Designing a Minibinder for a DUF1877 Family Protein

How do you cover greasy side chains on a protein surface when charged ones lie all around them? That is the problem posed by this site on a DUF1877 family protein from Hamadaea, where tryptophans, isoleucines and methionines sit among acidic residues. The structures and outcomes that follow are all computed, not measured, and may be mistaken.

The target sequence is: MGILTDYFAATPAEAAACQEHGPLPTDLPQLAAKWVEPTILLGRLWAAVDGVKYNQRRHHGDEEMLEPSDEEGPWVIRIREECRAAIAGIPDERIPELAAKWSEAEEWMRPEPDWLAKLIPELRAVARAGIGDRAMYVWICL

The starting binder, 64 residues long, is: MKIEEDDKYSYIKLTKDGKEYVIEFPKDATSIDDVIYVKSDSDDPDEVRQIVLLIFFIYKKLKQ

The binder lays a helix across the site. Each variant is compared with the baseline, the best design so far, and its changes are kept only if it takes over that role.

We begin with asparagine in place of Leu54, a helix residue resting on the target's Ile3, Trp35 and Glu37. The variant scores about level with the baseline. Its position on the target is uncertain, so contacts cannot tell us why, and leucine stays.

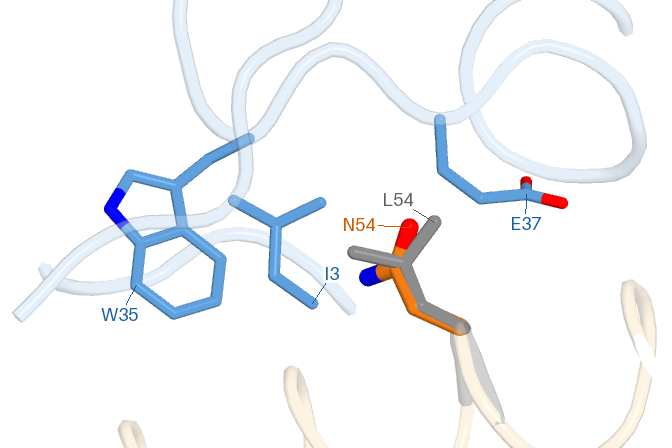
Asparagine in place of Leu54 near the target's Ile3, Trp35 and Glu37, with the old side chain gray, the new one orange and target residues blue. Only one of the repeated predictions is pictured each time, with dashes for its possible hydrogen bonds; the text goes by what most predictions agree on, which may be fewer bonds.

Next come serine in place of Thr30, glutamine in place of Asp46 and alanine in place of Phe57. Thr30 has no steady partner, Asp46 touches the target's Met109, and Phe57 covers its Pro38, Thr39, Asp62, Ile77 and Ile140. The set is predicted to be tolerated, without gain. Again, no reliable binding arrangement emerges to interpret.

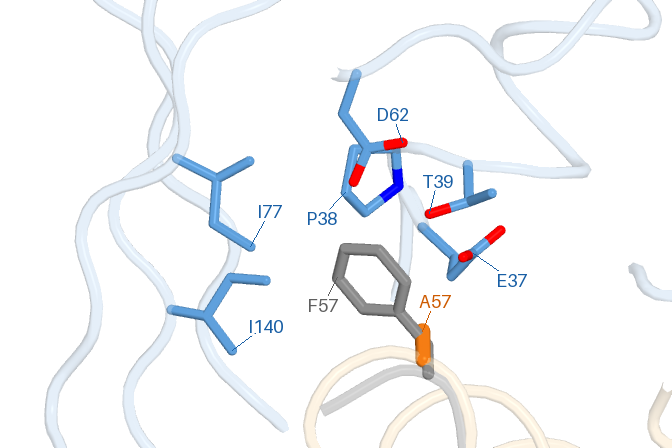
Alanine in place of Phe57, with the target's Pro38, Thr39, Ile77 and Ile140.

Now consider phenylalanine in place of Leu54, beside the target's Ile3, Trp35 and Glu37. This variant is expected to be a stronger binder, and it becomes the baseline. The ring keeps those partners and also reaches the target's Thr5, probably burying more nonpolar surface than leucine can.

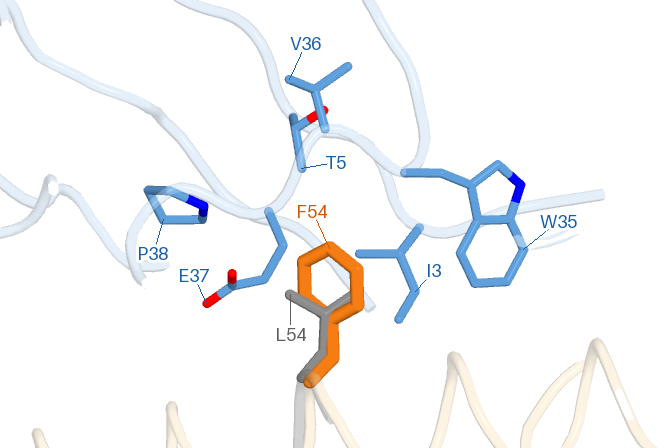
Phenylalanine in place of Leu54, with the target's Ile3, Thr5, Trp35 and Glu37.

We then try asparagine in place of both Thr30 and Lys61, with phenylalanine in place of Leu62. Thr30 now makes a backbone hydrogen bond to the target's Gln56. Lys61 forms a salt bridge with the target's Asp62, bonds to its Glu63 backbone and touches its Met65, while Leu62 lies against its Met65 and Ser69 through Glu71. The variant scores below the baseline. Its placement is too uncertain to reveal which change is responsible.

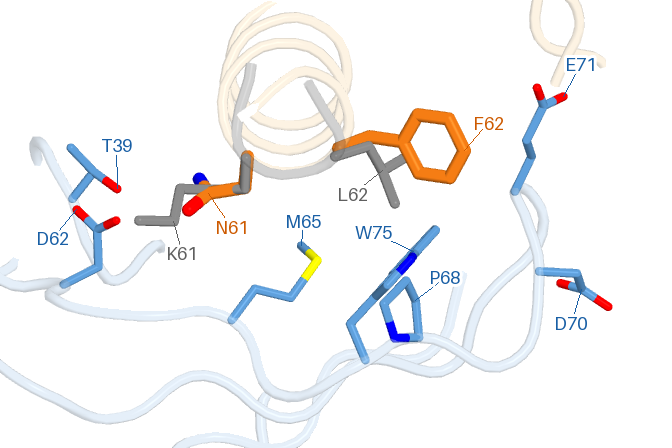
Phenylalanine in place of Leu62 and asparagine in place of Lys61, with the target's Asp62, Met65 and Glu71.

What about leucine in place of Lys61, the partner of the target's Asp62, Glu63 and Met65? The change is predicted to be tolerated, and the baseline stands. Leucine gives up the salt bridge and hydrogen bond but nestles against the target's Asp62, Met65 and Ile77, so nonpolar contact may offset the polar losses.

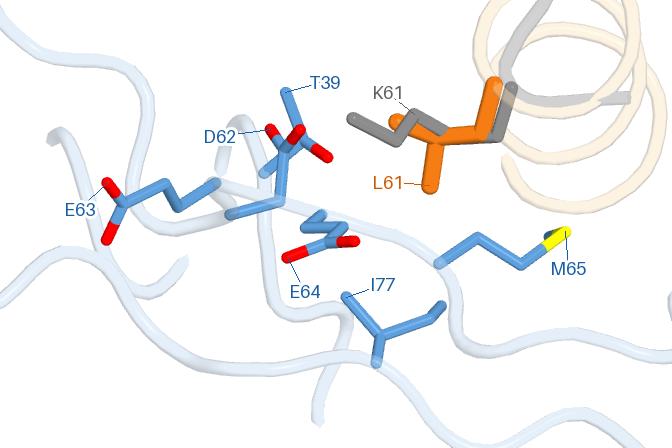
Leucine in place of Lys61, with the target's Asp62, Met65 and Ile77.

Earlier in the helix, we put methionine in place of Gln50, which touches the target's Trp35 and Met109 and hydrogen-bonds to its Glu107 backbone. This variant scores far above the baseline and replaces it. The hydrogen bond goes, and methionine settles among the target's Trp35, Trp108 and Met109. A flexible, nonpolar chain plausibly suits these neighbors better than an amide, which must shed water to be buried.

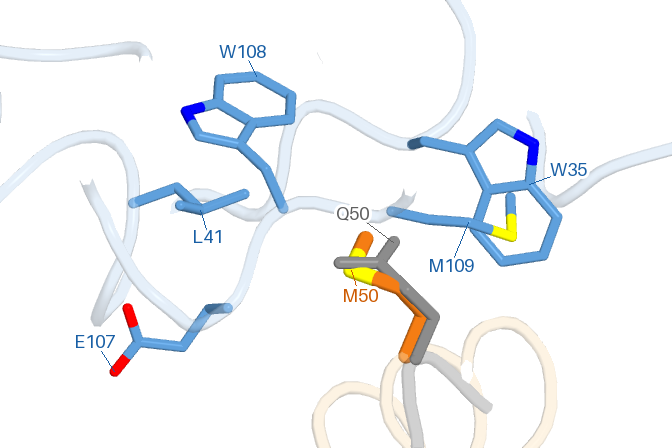
Methionine in place of Gln50, with the target's Trp35, Trp108 and Met109.

The next variant has glutamine in place of Phe54, whose ring now meets the target's Ile3, Thr5, Trp35, Glu37 and Ile140. It is expected to be a much weaker binder. Glutamine retains only Ile3 and Glu37, apparently leaving much of this nonpolar patch uncovered.

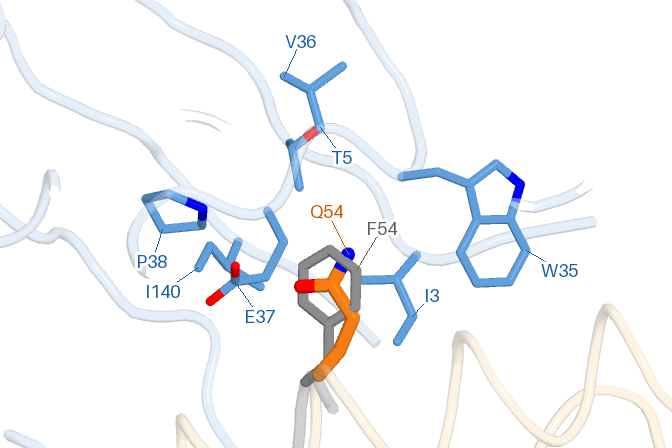
Glutamine in place of Phe54, with the target's Ile3, Trp35, Glu37 and Ile140.

Now take leucine in place of Phe57, isoleucine in place of Leu62 and methionine in place of Gln64. Phe57 currently touches the target's Thr39 and Ile40, Leu62 its Met65, Ser69 and Asp70, and Gln64 nothing consistently. Together they are predicted to be very damaging. Leu57 shifts to the target's Glu37, Pro38 and Ile77, Ile62 only grazes the surface, and Met64 finds no partner. Looser packing at 62 could contribute, but the changes cannot be separated.

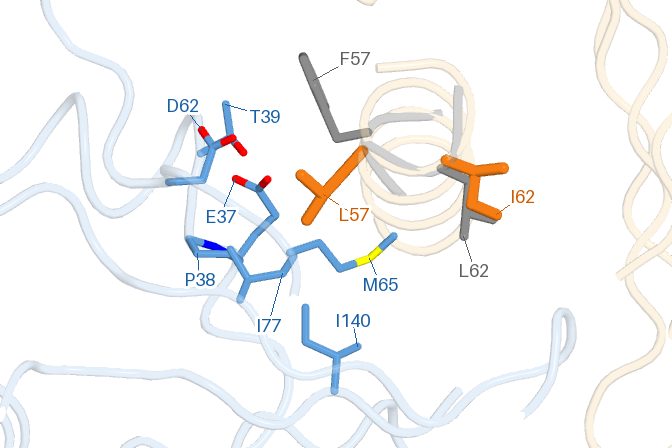
Leucine in place of Phe57 and isoleucine in place of Leu62, with the target's Pro38, Met65 and Ile77.

Another variant combines arginine in place of Lys2, glutamine in place of Phe54 and leucine in place of Phe57. Lys2, on a strand, brushes the target's Glu71, while Phe54 covers its Trp35 patch and Phe57 its Thr39 and Ile40. This scores far below the baseline. Arg2 remains marginal, Leu57 meets the target's Glu37 and Ile40, and Gln54 again loses Trp35. That glutamine is very damaging alone, so it could account for the result.

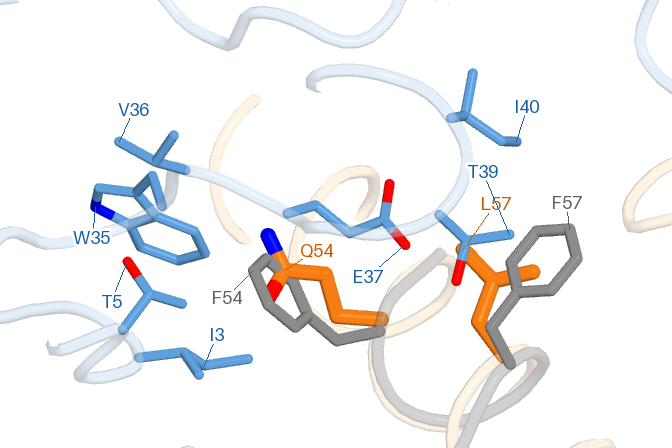
Glutamine in place of Phe54 and leucine in place of Phe57, with the target's Trp35, Glu37 and Ile40.

We move to threonine in place of Ser31, asparagine in place of Phe57 and leucine in place of Lys61. Ser31, in a loop, skims the target's Gln56, Phe57 rests on its Thr39 and Ile40, and Lys61 pairs with its Asp62. The combination is predicted to be advantageous, and all three changes enter the baseline. Thr31 sits more firmly against Gln56, Asn57 keeps Thr39, and Leu61 again gathers the target's Asp62, Met65 and Ile77. Leu61 by itself makes little difference on an earlier baseline, so the credit belongs to the set.

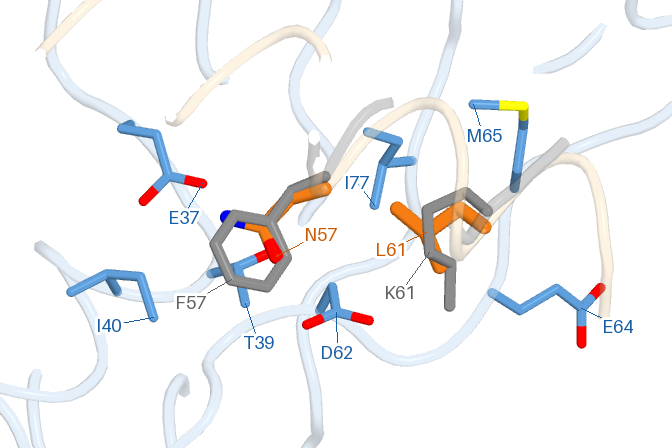
Asparagine in place of Phe57 and leucine in place of Lys61, with the target's Thr39, Asp62, Met65 and Ile77.

Next we have asparagine in place of Asp33, glutamate in place of Asp46 and tyrosine in place of Leu53. Asp33 lacks a steady partner, Asp46 touches the target's Met109, and Leu53 lies on its Glu37, Ile40 and Glu107. A much weaker binder is expected. Yet Glu46 gains a salt bridge to the target's Arg110, and Tyr53 hydrogen-bonds to its Glu37 and Leu41 backbone. Meanwhile the binder's Met50, Phe54 and Asn57 each lose contact with part of the site, suggesting that the bulkier tyrosine may unseat the helix.

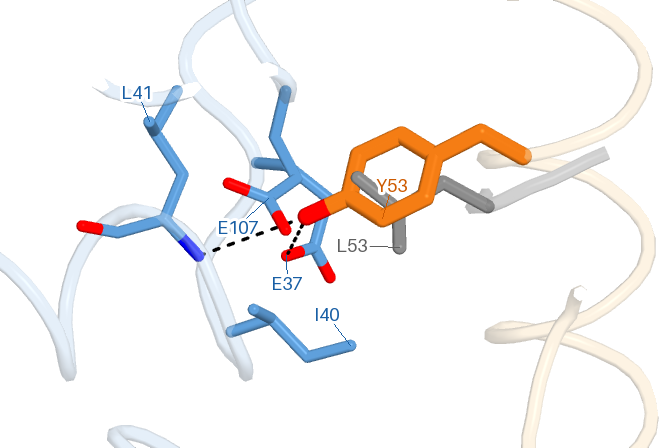
Tyrosine in place of Leu53, with the target's Glu37, Ile40, Leu41 and Glu107.

Consider valine in place of Ile58, a helix residue against the target's Trp75. The variant scores below the baseline. Valine still touches Trp75, so the partner list offers no explanation, though with one carbon fewer it may fill the space less well.

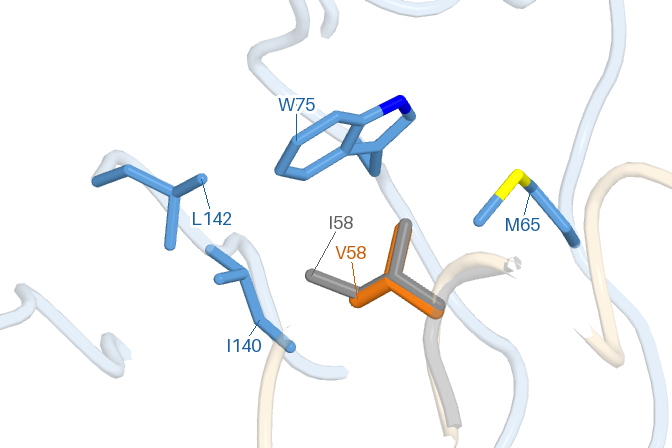
Valine in place of Ile58, with the target's Met65, Trp75 and Ile140.

Out in a binder loop, we try leucine in place of Thr30, which now only brushes the target's Arg57. The score is essentially unchanged, and threonine stays. Leucine makes the same glancing contact, probably too peripheral to matter.

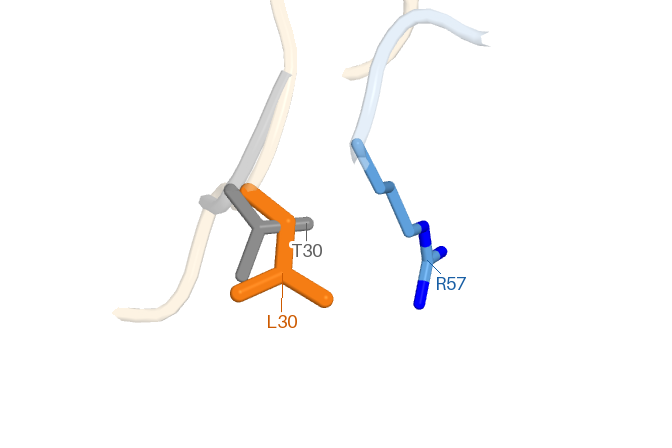
Leucine in place of Thr30, with the target's Arg57.

Nearby comes asparagine in place of Asp33, a loop residue without a regular target contact. This is predicted to be tolerated, though it is not adopted. Asparagine finds no partner either, which points to positions 46 and 53 as the likelier trouble in the tyrosine variant.

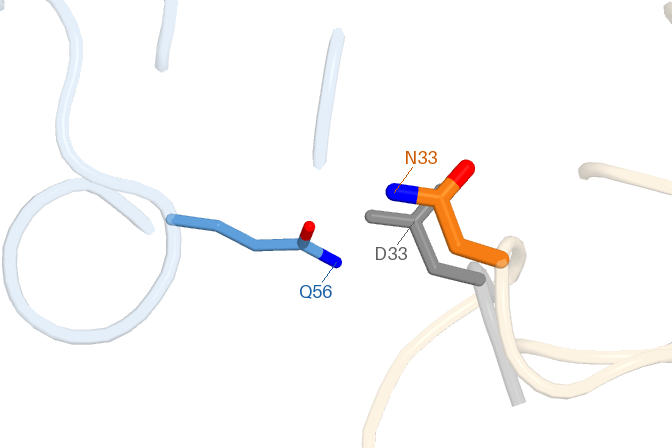
Asparagine in place of Asp33, with the target's Gln56.

Back on the helix, we put asparagine in place of Phe54, over the target's Ile3, Thr5, Trp35, Glu37 and Ile140. The change is predicted to be severely damaging. Like glutamine, asparagine holds only Ile3 and Glu37. It makes little difference against the starting leucine, perhaps because that design has less of a fit to lose.

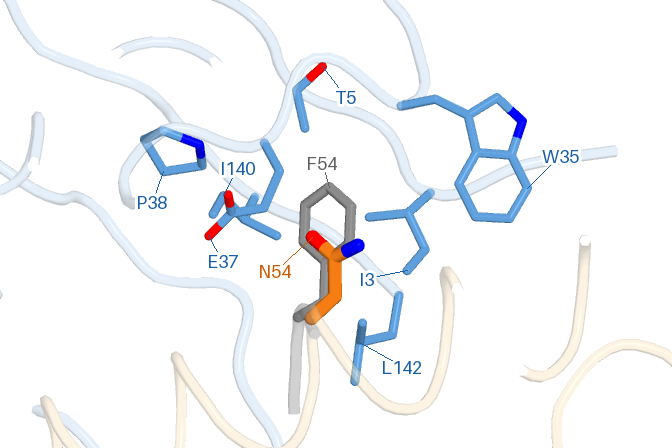
Asparagine in place of Phe54, with the target's Ile3, Trp35, Glu37 and Ile140.

What happens with phenylalanine in place of Leu61, which sits against the target's Asp62, Met65 and Ile77? The variant falls far below the baseline in score. The ring keeps those partners and adds the target's Glu64, but the binder's Leu62 loses Met65. A rigid ring may crowd a spot that accommodates leucine or flexible lysine.

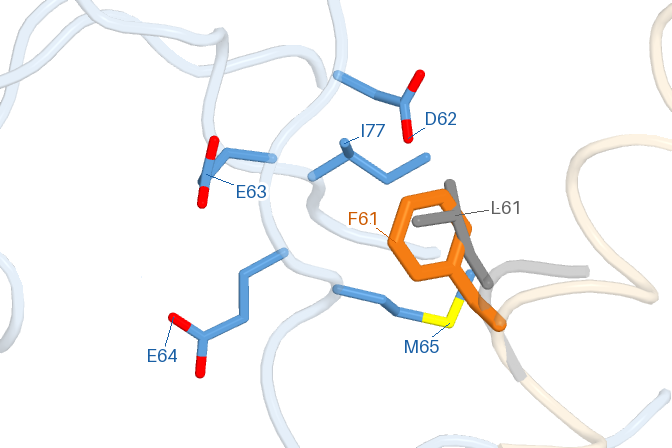
Phenylalanine in place of Leu61, with the target's Asp62, Glu64, Met65 and Ile77.

We now combine tyrosine in place of Met1, alanine in place of Asn57 and asparagine in place of Leu61. The binder's Met1 shares a backbone hydrogen bond with the target's Glu71, Asn57 touches its Thr39, and Leu61 its Asp62, Met65 and Ile77. This is expected to be a far weaker binder. Tyr1 reaches the target's Glu71 and Trp75, and Asn61 hydrogen-bonds to its Asp62, but Ala57 hardly makes contact and the binder's Ile3 lets go of Glu71. Those losses may outweigh the gains, though no single change can be blamed.

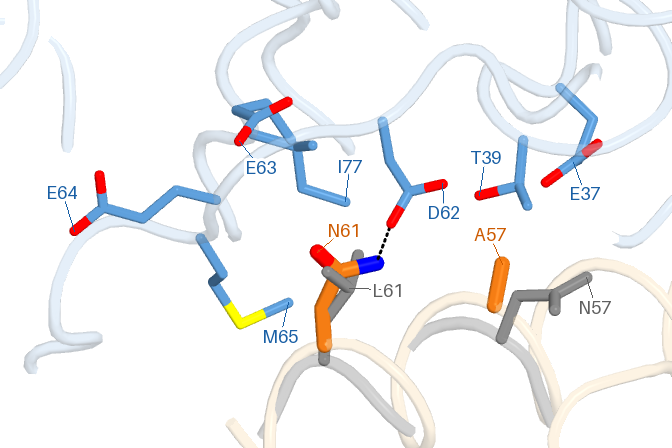
Asparagine in place of Leu61 and alanine in place of Asn57, with the target's Thr39, Asp62 and Met65.

Then come asparagine in place of Lys16, valine in place of Ile32 and methionine in place of Phe54. Lys16, on a strand, bonds to the target's Gly2 backbone and touches its Leu142, Ile32 skims its Gln56, and Phe54 covers its Trp35 patch. The set is predicted to be damaging. Asn16 loses the hydrogen bond, Val32 has no steady contact, and Met54 keeps the ring's partners except Thr5. Either the shorter reach at 16 or the missing ring could be at fault.

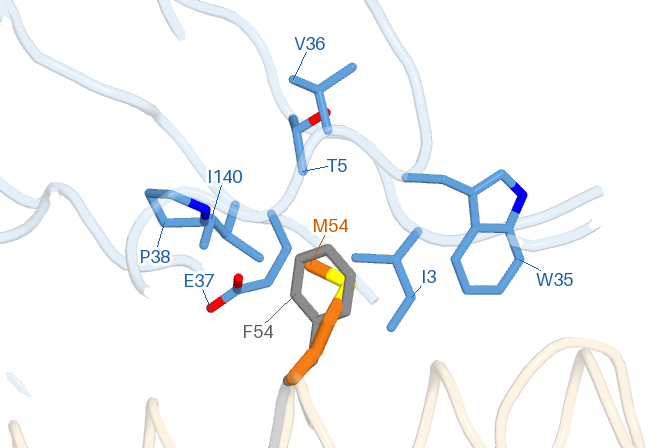
Methionine in place of Phe54, with the target's Ile3, Thr5, Trp35 and Ile140.

We also try arginine in place of Met50, which lies among the target's Trp35, Leu41, Trp108 and Met109. It scores far below the baseline. Arginine keeps only Trp35 and Met109, and the binder's Asp44 loses its salt bridge to the target's Arg110. A charged group is probably costly to bury here, despite the acidic residues nearby.

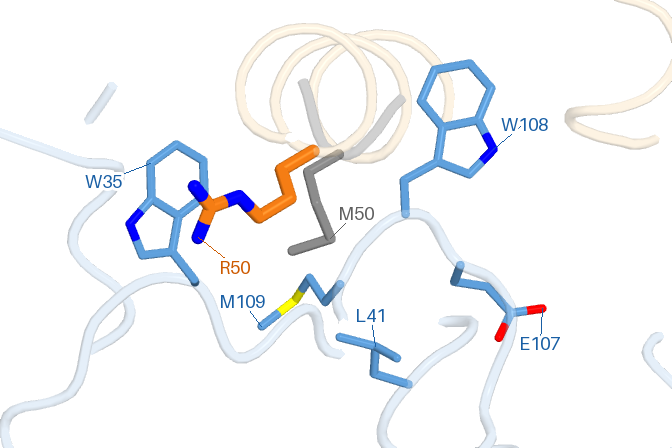
Arginine in place of Met50, with the target's Trp35, Leu41, Trp108 and Met109.

The best design overall carries Thr31, Met50, Phe54, Asn57 and Leu61. It scores far above the starting binder, and its interface is modelled with confidence.

Its sequence is: MKIEEDDKYSYIKLTKDGKEYVIEFPKDATTIDDVIYVKSDSDDPDEVRMIVLFIFNIYKLLKQ

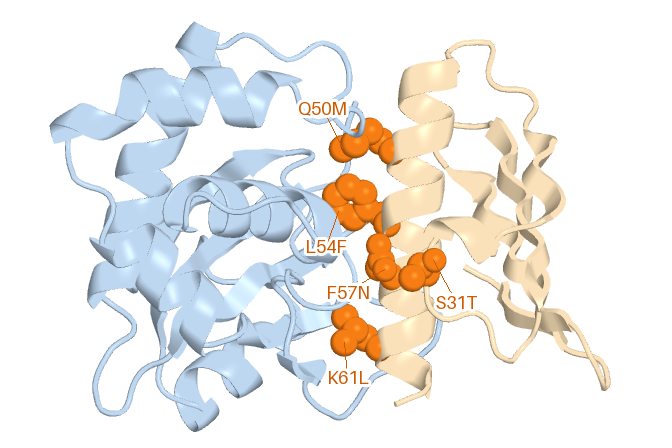
The final complex, with the target pale blue, the binder pale orange and the side chains that differ from the start as orange spheres.

So what does this target want? The predictions favor a helix with nonpolar anchors: flexible methionine at binder position 50, among the target's Trp35, Trp108 and Met109, and an aromatic ring at 54, over its Ile3, Trp35 and Ile140. They prefer isoleucine to valine at 58, against the target's Trp75, and accept leucine or lysine at 61. With less certainty, since these change only in groups, they support leucine at 53 and 62, lysine at 16, and asparagine at 57 alongside Thr31 and Leu61. Loop positions 30 and 33 appear forgiving.

The predictions argue against polar or charged side chains at 50 and 54, and against phenylalanine at 61. Even on this acidic surface, they give little reason to add hydrogen bonds or salt bridges at the expense of snug nonpolar packing.